# A nanobody against the helical face of 7,8-dihydroneopterin aldolase

The surface this nanobody covers is made of two helices and the loop between them, on 7,8-dihydroneopterin aldolase from Alphaproteobacteria. One helix presents acidic side chains alongside alanines and a tyrosine, and the other presents an isoleucine flanked by lysines.

Target sequence: MGMGLNFANADKNERHVFIHGMKLKASIGIFDHEKARKQMIIIDVDLVVDDVPHDDDIENVVNYKLIVEDIEAYVEAGHVLLVEAMAEKIADICLKDEKVKRALVKIEKPEAFIHVGGVGVAVERCRD

Starting nanobody: QVQLQESGGGSVQAGGSLKLSCAASGRDSNVPAMGWFRQAPGQDREFVATIRGPRRTTYADSVKGRFTISRDNAKNTGYLQMNSLKPEDTAVYYCAARDAGSSTDESAFDYWGQGTQVTVSS

The two are predicted to dock like this:
Amino acid sequence: MGMGLNFANADKNERHVFIHGMKLKASIGIFDHEKARKQMIIIDVDLVVDDVPHDDDIENVVNYKLIVEDIEAYVEAGHVLLVEAMAEKIADICLKDEKVKRALVKIEKPEAFIHVGGVGVAVERCRD
Amino acid sequence: QVQLQESGGGSVQAGGSLKLSCAASGRDSNVPAMGWFRQAPGQDREFVATIRGPRRTTYADSVKGRFTISRDNAKNTGYLQMNSLKPEDTAVYYCAARDAGSSTDESAFDYWGQGTQVTVSS
């Protein structure tokens, strides 16, 4: 979901970086059937970073490949009870990159209800 | 809140093997990456190996081919299988973990164990 169109402010020299539609099988939820089986989740990440000259150099921009890999590793590492906790941890993962000023993380459980496209949470964290 | 506890250290003759374990516990102990460092007397702590997720491994050149890092997410435990041990491998081995990133520098690791002694005799 591209909810971050007004997320980065050009007057503050900000750039928007995103990871959308990241589909994973996750062990998540408080119910016994959720603890017994993984379910599909969809993760959207929207980041505000400093819009510094990149000089076409990967070292000068946020490496979203590393962020995707860390999210995958975290989700695979074990069971998480609350989608809020997962979203908060993923935001913290994103903020470990010093270039990231804000992270908006949305997690959706599309299989939770047969007549609903999905339920979930979105959390935002900022660098102090 | 993440606590790391090493085990499996001890003494072995050169050419032998040891397997170190690192159990993670505490609130939010689902760490994306685990690693091992070691420190011999009078030396700086040095990187040994790290594993990010289930398969992304990186090794110090001095241990490649001899050591294997792995993890069991169901047990929240990492392992370091050390084969063909040399006296130069004698050190205190520390388990470490991190929430994000791929740097092997010790300053990039957020959580540390107490260490376990490995001694390799000639």
């Amino acid at each position: 979901m591209g909810m971050g169109l007004n997320f980065a402010n050009a007057d503050k020299n900000e750039r928007h970086v995103f990871i959308h539609g990241m589909k994973l099988k996750a062990s998540i939820g408080i119910f016994d059937h959720e603890k017994a089986r993984k379910q599909m989740i969809i993760i959207d990440v929207d980041l505000v970073v400093d819009d510094v000259p990149h000089d076409d150099d990967i070292e000068n921009v946020v490496n979203y490949k590393l962020i995707v890999e860390d999210i995958e590793a975290y989700v695979e590492a074990g069971h998480v009870l609350l989608v809020e906790a997962m979203a908060e941890k993923i935001a913290d993962i994103c903020l470990k990159d010093e270039k990231v000023k804000r992270a908006l993380v949305k997690i959706e459980k599309p299989e939770a209800f047969i007549h609903v496209g999905g339920v979930g949470v979105a959390v935002e964290r900022c660098r102090d | 809140q993440v606590q790391l506890q090493e085990s499996g250290g001890g003494s072995v003759q050169a050419g032998g093997s040891l397997k170190l374990s690192c159990a993670a516990s505490g609130r939010d102990s689902n760490v994306p990456a685990m690693g091992w460092f070691r420190q011999a007397p009078g030396q700086d702590r040095e990187f040994v190996a790290t594993i990010r997720g289930p398969r992304r491994t990186t090794y110090a050149d001095s241990v490649k081919g001899r050591f294997t890092i792995s993890r069991d997410n169901a047990k929240n435990t990492g392992y370091l299988q050390m084969n063909s041990l040399k006296p130069e491998d004698t050190a205190v081995y520390y388990c470490a973990a991190r929430d994000a990133g791929s740097s092997t520098d010790e300053s990039a690791f957020d959580y540390w164990g107490q260490g376990t002694q490995v001694t390799v005799s000639s």

All structures and outcomes here are computational predictions, and real binding may differ. Numbering is sequential along each chain and follows no antibody scheme.

At the start, the binder's CDR1 rests on target A73, Y74, A77 and G78. Two CDR2 arginines pair with target E69 and D70, and CDR3 reaches across to target K89, I93 and K96. Each trial is compared with the reference, the best design up to that point, which is initially the starting nanobody.

## Trial 1: N30Y

N30Y, in CDR1, is strongly disfavored by the calculation. The asparagine lies against target Y74, A77 and G78 and hydrogen-bonds to the backbone of H79, where the helix gives way to the loop. With tyrosine, the binder has no reliable placement. The ring may be awkward to accommodate here, and it cannot be expected to reproduce that hydrogen bond.

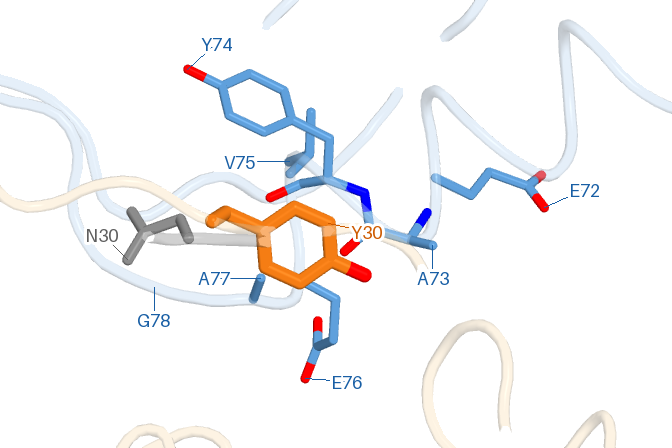
N30Y laid onto the earlier design's pose, with the old side chain in gray, the new one in orange and target residues, including Y74, A77 and G78, in blue. Throughout, dashed lines are the polar contacts of just the one model drawn; the text goes by what most predictions agree on, which may be fewer bonds.

## Trial 2: P54L

P54L comes out ahead in the prediction and becomes the reference. The CDR2 proline has no consistent contact with the target, and the leucine only grazes target E76. So small a contact hardly explains the gain; removing the proline may let the loop settle more comfortably.

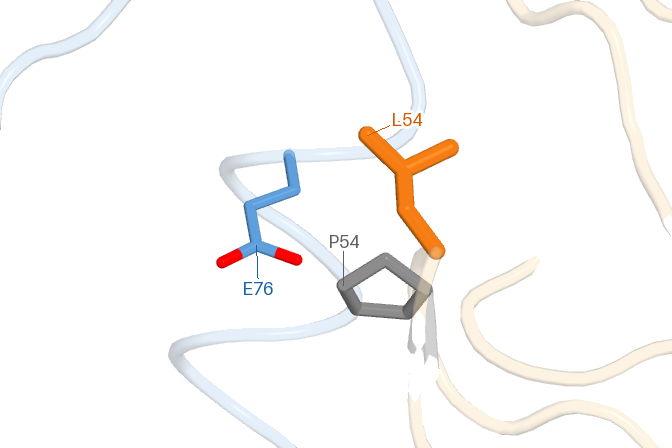
P54L beside target E76.

## Trial 3: G53E+R56L

With G53E+R56L, the nanobody is expected to be a much weaker binder. In the reference, G53 of CDR2 lies just within reach of target A73 and E76, while R56 leans on target E69 and forms a salt bridge with E72. The variant cannot be placed with confidence. Adding a negative charge and removing a positive one probably suits this acidic helix poorly, though the two effects cannot be separated.

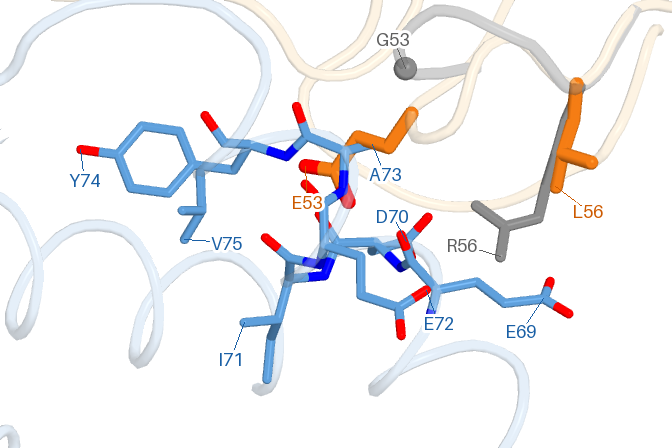
G53E+R56L laid onto the earlier design's pose, near target E69, E72 and A73.

## Trial 4: P32I

P32I is predicted to diminish binding sharply. This CDR1 proline sits against target A73 and Y74, and no dependable complex emerges with isoleucine. Since both are nonpolar, what matters is probably the proline's compact shape or its restraint on the backbone.

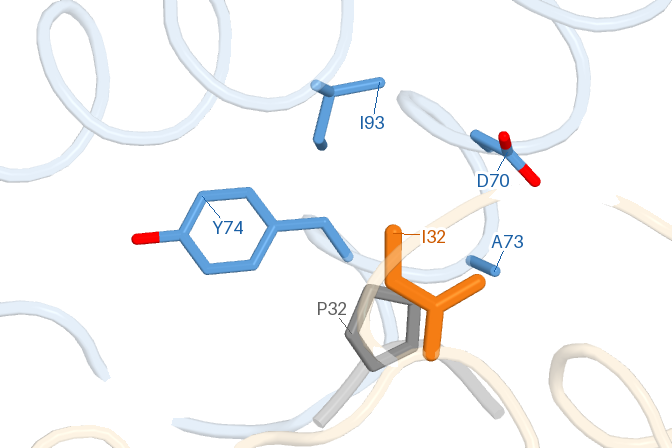
P32I with target D70, A73, Y74 and I93.

## Trial 5: N30S

N30S falls far behind in the prediction. The asparagine spans target Y74, A77 and G78 and reaches the H79 backbone, whereas the serine variant finds no well-defined position. Serine is also polar, but it may be too short to cover this patch.

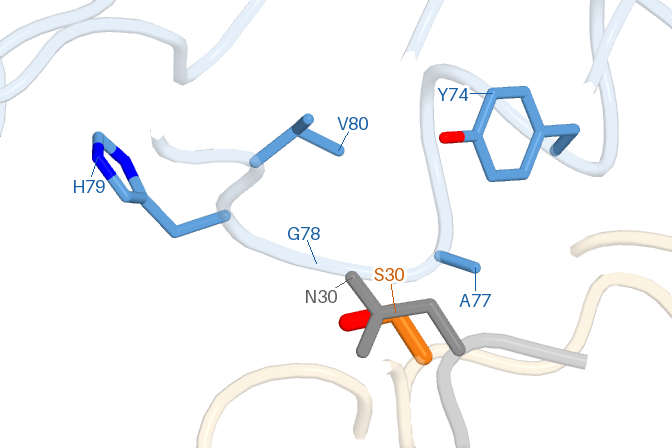
N30S near target Y74, A77, G78 and H79.

## Trial 6: N30L+S102D

The calculation favors N30L+S102D, and both mutations join P54L in the reference. Leucine keeps the packing against target Y74, A77 and G78 and gives up the hydrogen bond to H79, which appears dispensable in this setting. In CDR3, S102 only brushes target L66, while D102 rests against it. Binder L54 also gains a backbone hydrogen bond to target E76. A nonpolar side chain of about asparagine's size plausibly suits position 30, but either mutation could be responsible for the gain.

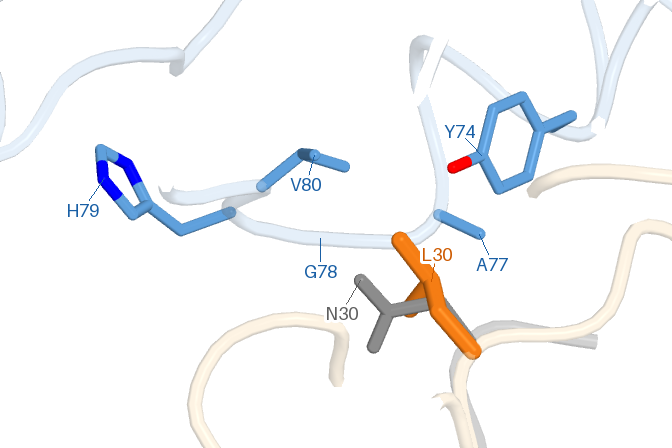
N30L near target Y74, A77, G78 and H79.

## Trial 7: R52P

R52P is expected to make a far weaker binder. The CDR2 arginine forms salt bridges with target E69 and D70, and with proline the docking becomes uncertain. Losing those charge pairs is a likely cause, and proline may also distort the start of the loop.

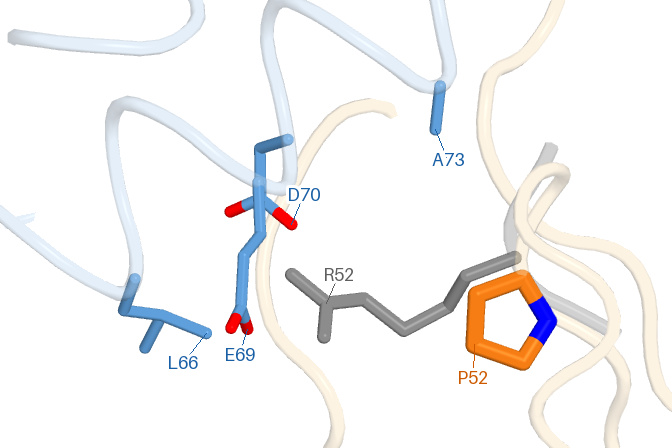
R52P with target L66, E69, D70 and A73.

## Trial 8: D99L

D99L is predicted to boost binding greatly and is carried forward into the reference. The CDR3 aspartate forms a salt bridge with target K89 and touches K96. Leucine instead lies across target D92, I93 and K96. Target K89 now hydrogen-bonds to the backbone of binder D28 and L30, and binder R52 gains a hydrogen bond to the backbone of target L66.

Covering the isoleucine and the aliphatic parts of its charged neighbors seems to be worth more than the salt bridge, especially as the lysine finds other partners.

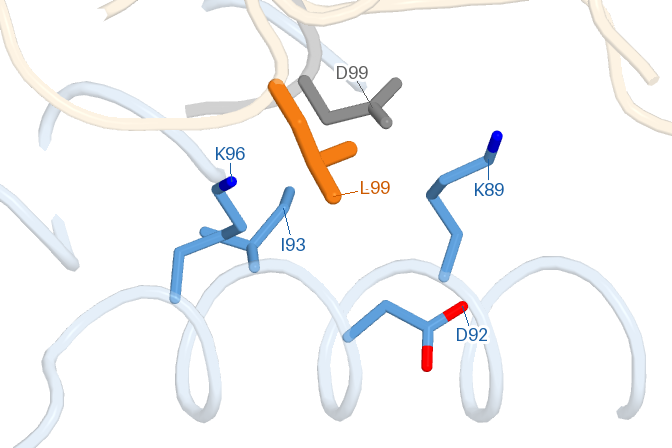
D99L with target K89, D92, I93 and K96.

## Trial 9: L30P

The calculation heavily disfavors L30P. The leucine uses its side chain to cover target Y74, A77 and G78 and its backbone to hydrogen-bond with target K89. The proline variant has no convincing bound arrangement, perhaps because the ring both shortens the reach and constrains that backbone.

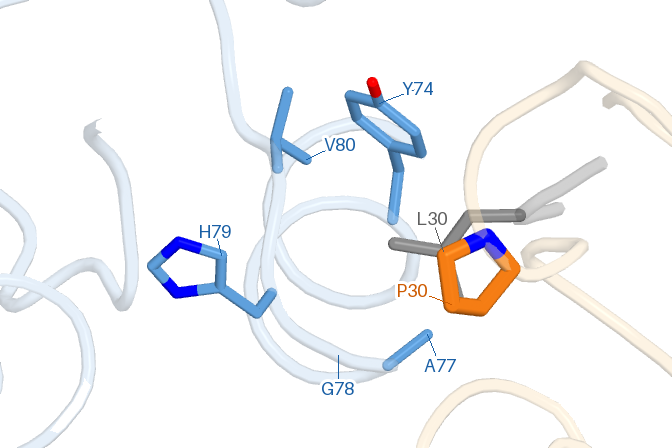
L30P near target Y74, A77 and G78.

## Trial 10: L99G+A100S

L99G+A100S comes out far behind in the prediction. Both original CDR3 residues lie against target I93 and K96, with the leucine also reaching D92, and the double mutant cannot be positioned reliably. Glycine removes a side chain and loosens the loop, while serine makes its neighbor polar. Together they probably strip away the nonpolar cover, although the share of each is unknown.

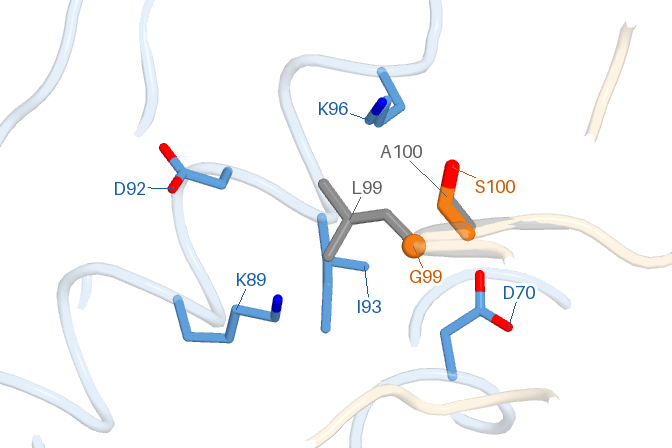
L99G+A100S with target D92, I93 and K96.

## Trial 11: G53D

G53D is predicted to diminish binding. Where glycine only skims target A73 and E76, aspartate makes fuller contact with A73. However, binder L54 loses its backbone hydrogen bond to target E76, and binder P32 trades target I93 for D70. A carboxylate may be unwelcome so close to the helix's own acidic groups, or any side chain may crowd this spot.

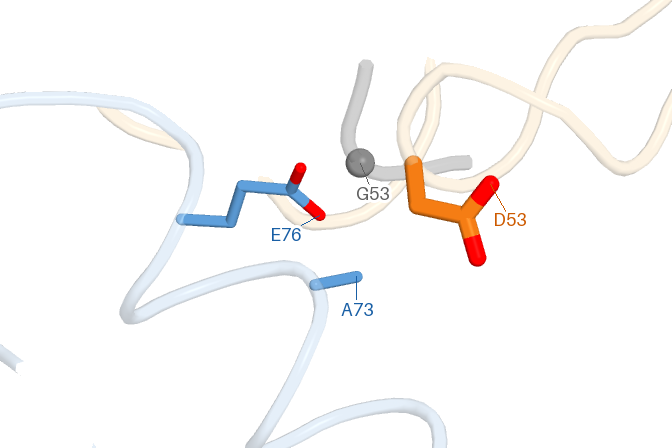
G53D beside target A73 and E76.

## Trial 12: L54K

L54K comes out about level in the prediction, so the reference keeps its leucine. That leucine rests on target E76 and hydrogen-bonds to it through the backbone, whereas lysine scarcely reaches it and forms no salt bridge. Binder P32 again exchanges target I93 for D70. Those shifts come at no evident cost here, so they are unlikely to explain the G53D result alone. The tolerance for lysine also fits the idea that P54L helps mainly by removing proline.

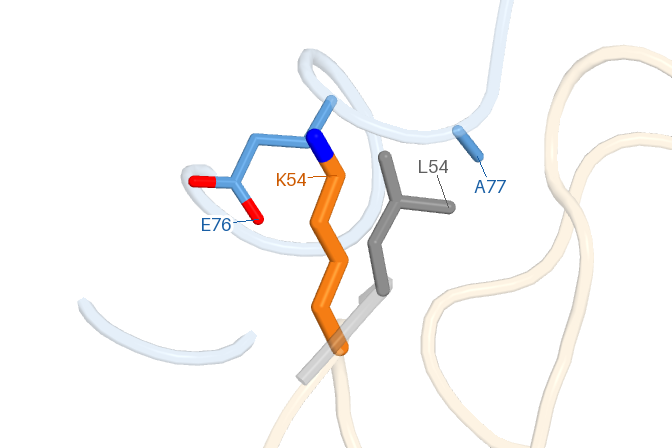
L54K beside target E76 and A77.

## Trial 13: D28E+L99F

D28E+L99F is strongly disfavored by the calculation. In CDR1, E28 forms a salt bridge with target K89 in place of the backbone hydrogen bond made by D28. Binder F99 also turns to that lysine, leaving the leucine's site on target D92, I93 and K96. Binder L30 and L54 lose their backbone hydrogen bonds, and P32 loses touch with target I93. The new salt bridge apparently cannot offset these losses, which this trial alone cannot assign to either mutation.

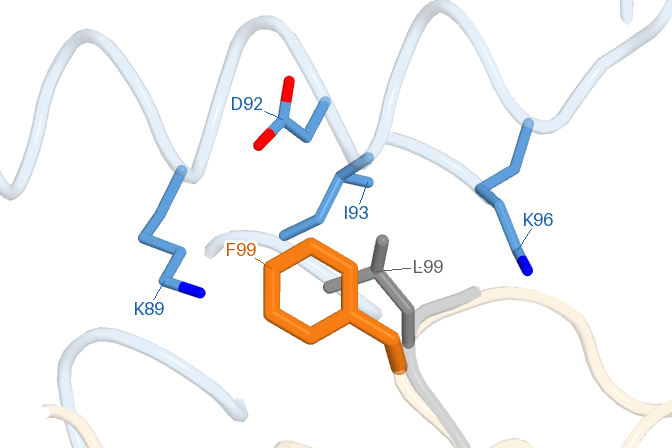
L99F with target K89, D92, I93 and K96.

## Trial 14: L30Y

The L30Y variant is expected to be a weaker binder. Tyrosine keeps the leucine's contacts with target Y74, A77, G78 and K89, but the surroundings shift. Binder P32 leaves target Y74 and I93 and picks up D70, and binder L54 loses its hydrogen bond to target E76. Taken with trial 1, this suggests that the ring is too bulky to sit here without disturbing its neighbors.

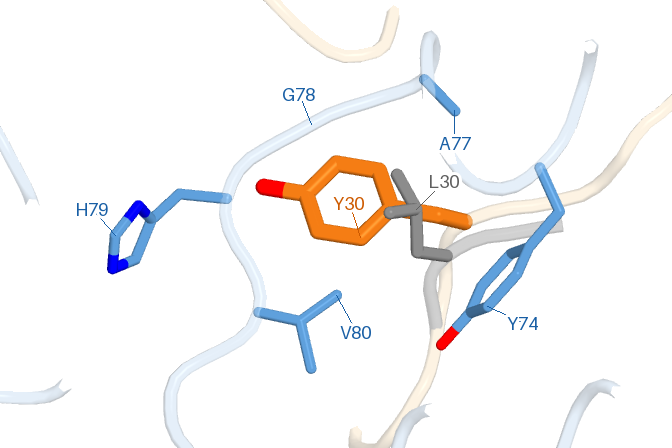
L30Y near target Y74, A77 and G78.

## Trial 15: R56K+A100P

R56K+A100P is predicted to diminish binding severely. In the reference, binder R56 pairs with target E69, and A100 nestles against target I93 and K96. The variant yields no trustworthy interface to inspect. Lysine keeps the charge but has a shorter reach, and proline could bend CDR3 away from the helix, so either or both may be at fault.

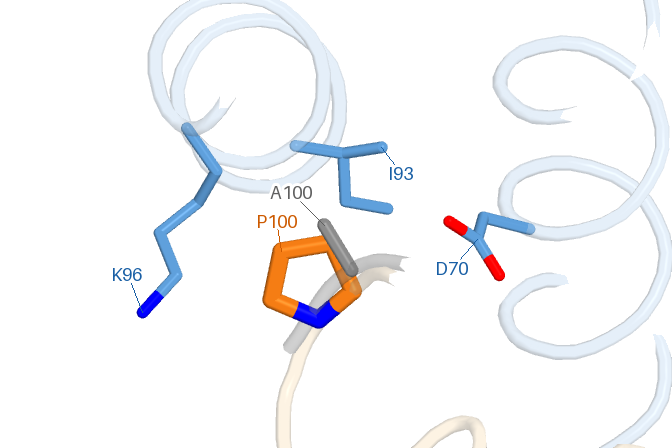
A100P with target D70, I93 and K96.

## Trial 16: L99F

On its own, L99F comes out behind in the prediction. The leucine's packing on target D92, I93 and K96 gives way to glancing contacts with D70, K89 and I93. Binder D28 and L30 lose their backbone hydrogen bonds to target K89, and binder P32 comes off target I93. Hydrophobicity alone seems insufficient, with a flat ring fitting less well than a branched chain. The setback is smaller than in trial 13, which suggests that D28E adds a cost there.

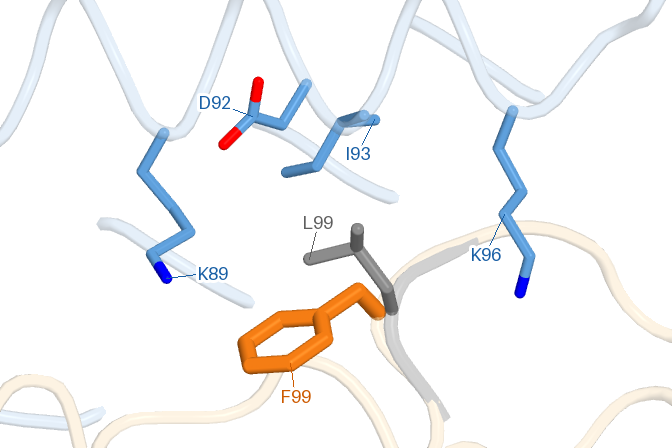
L99F alone, with target K89, D92, I93 and K96.

## Trial 17: R52Y

R52Y is disfavored by the calculation, and the reference stands. Tyrosine lies along target E69, D70 and A73 and hydrogen-bonds to both the side chain and backbone of D70. The arginine's salt bridges and its bond to the target L66 backbone are gone, as is the packing of binder P32 on target I93 and of framework N73 on target A77. Even a well-connected neutral residue appears to be a poor substitute for positive charge here.

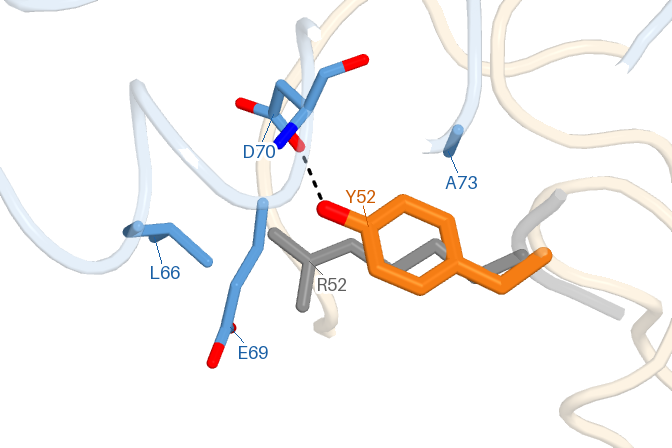
R52Y with target L66, E69, D70 and A73.

## The final design

The best design is the one from trial 8, carrying N30L+P54L+D99L+S102D. It comes out far ahead of the starting nanobody in the prediction, with a confidently modelled interface.

Final sequence: QVQLQESGGGSVQAGGSLKLSCAASGRDSLVPAMGWFRQAPGQDREFVATIRGLRRTTYADSVKGRFTISRDNAKNTGYLQMNSLKPEDTAVYYCAARLAGDSTDESAFDYWGQGTQVTVSS

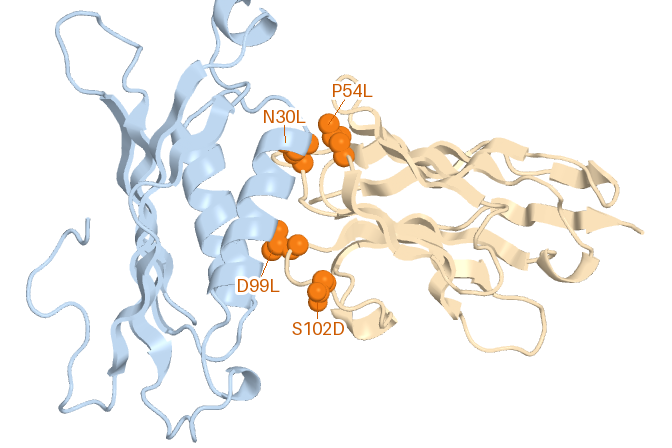
The whole final complex, with the target in pale blue, the binder in pale orange and the side chains that differ from the start as orange spheres.

## What this target wants from a binder

The predictions favor medium-sized nonpolar side chains on two patches. The clearest case is leucine at binder position 99, on target D92, I93 and K96, with the small A100 beside it and binder D110 pairing with target K96. The other is leucine at position 30, on target Y74, A77 and G78, although its advantage over asparagine is seen only together with S102D. Binder P32 bridges the patches, and the CDR1 backbone engages target K89.

Along the acidic helix, the predictions favor positive charge, with binder R52 facing target E69 and D70. Binder R56 also pairs with target E69, though it is never mutated alone. Position 53 does best as glycine among the residues tried, while position 54 accepts leucine or lysine about equally.

The changes to avoid, as computed, are aromatic rings at binder positions 30 and 99, serine or proline at 30, isoleucine at 32, an acid at 53, loss of the arginine at 52, and removal of the nonpolar pair at 99 and 100.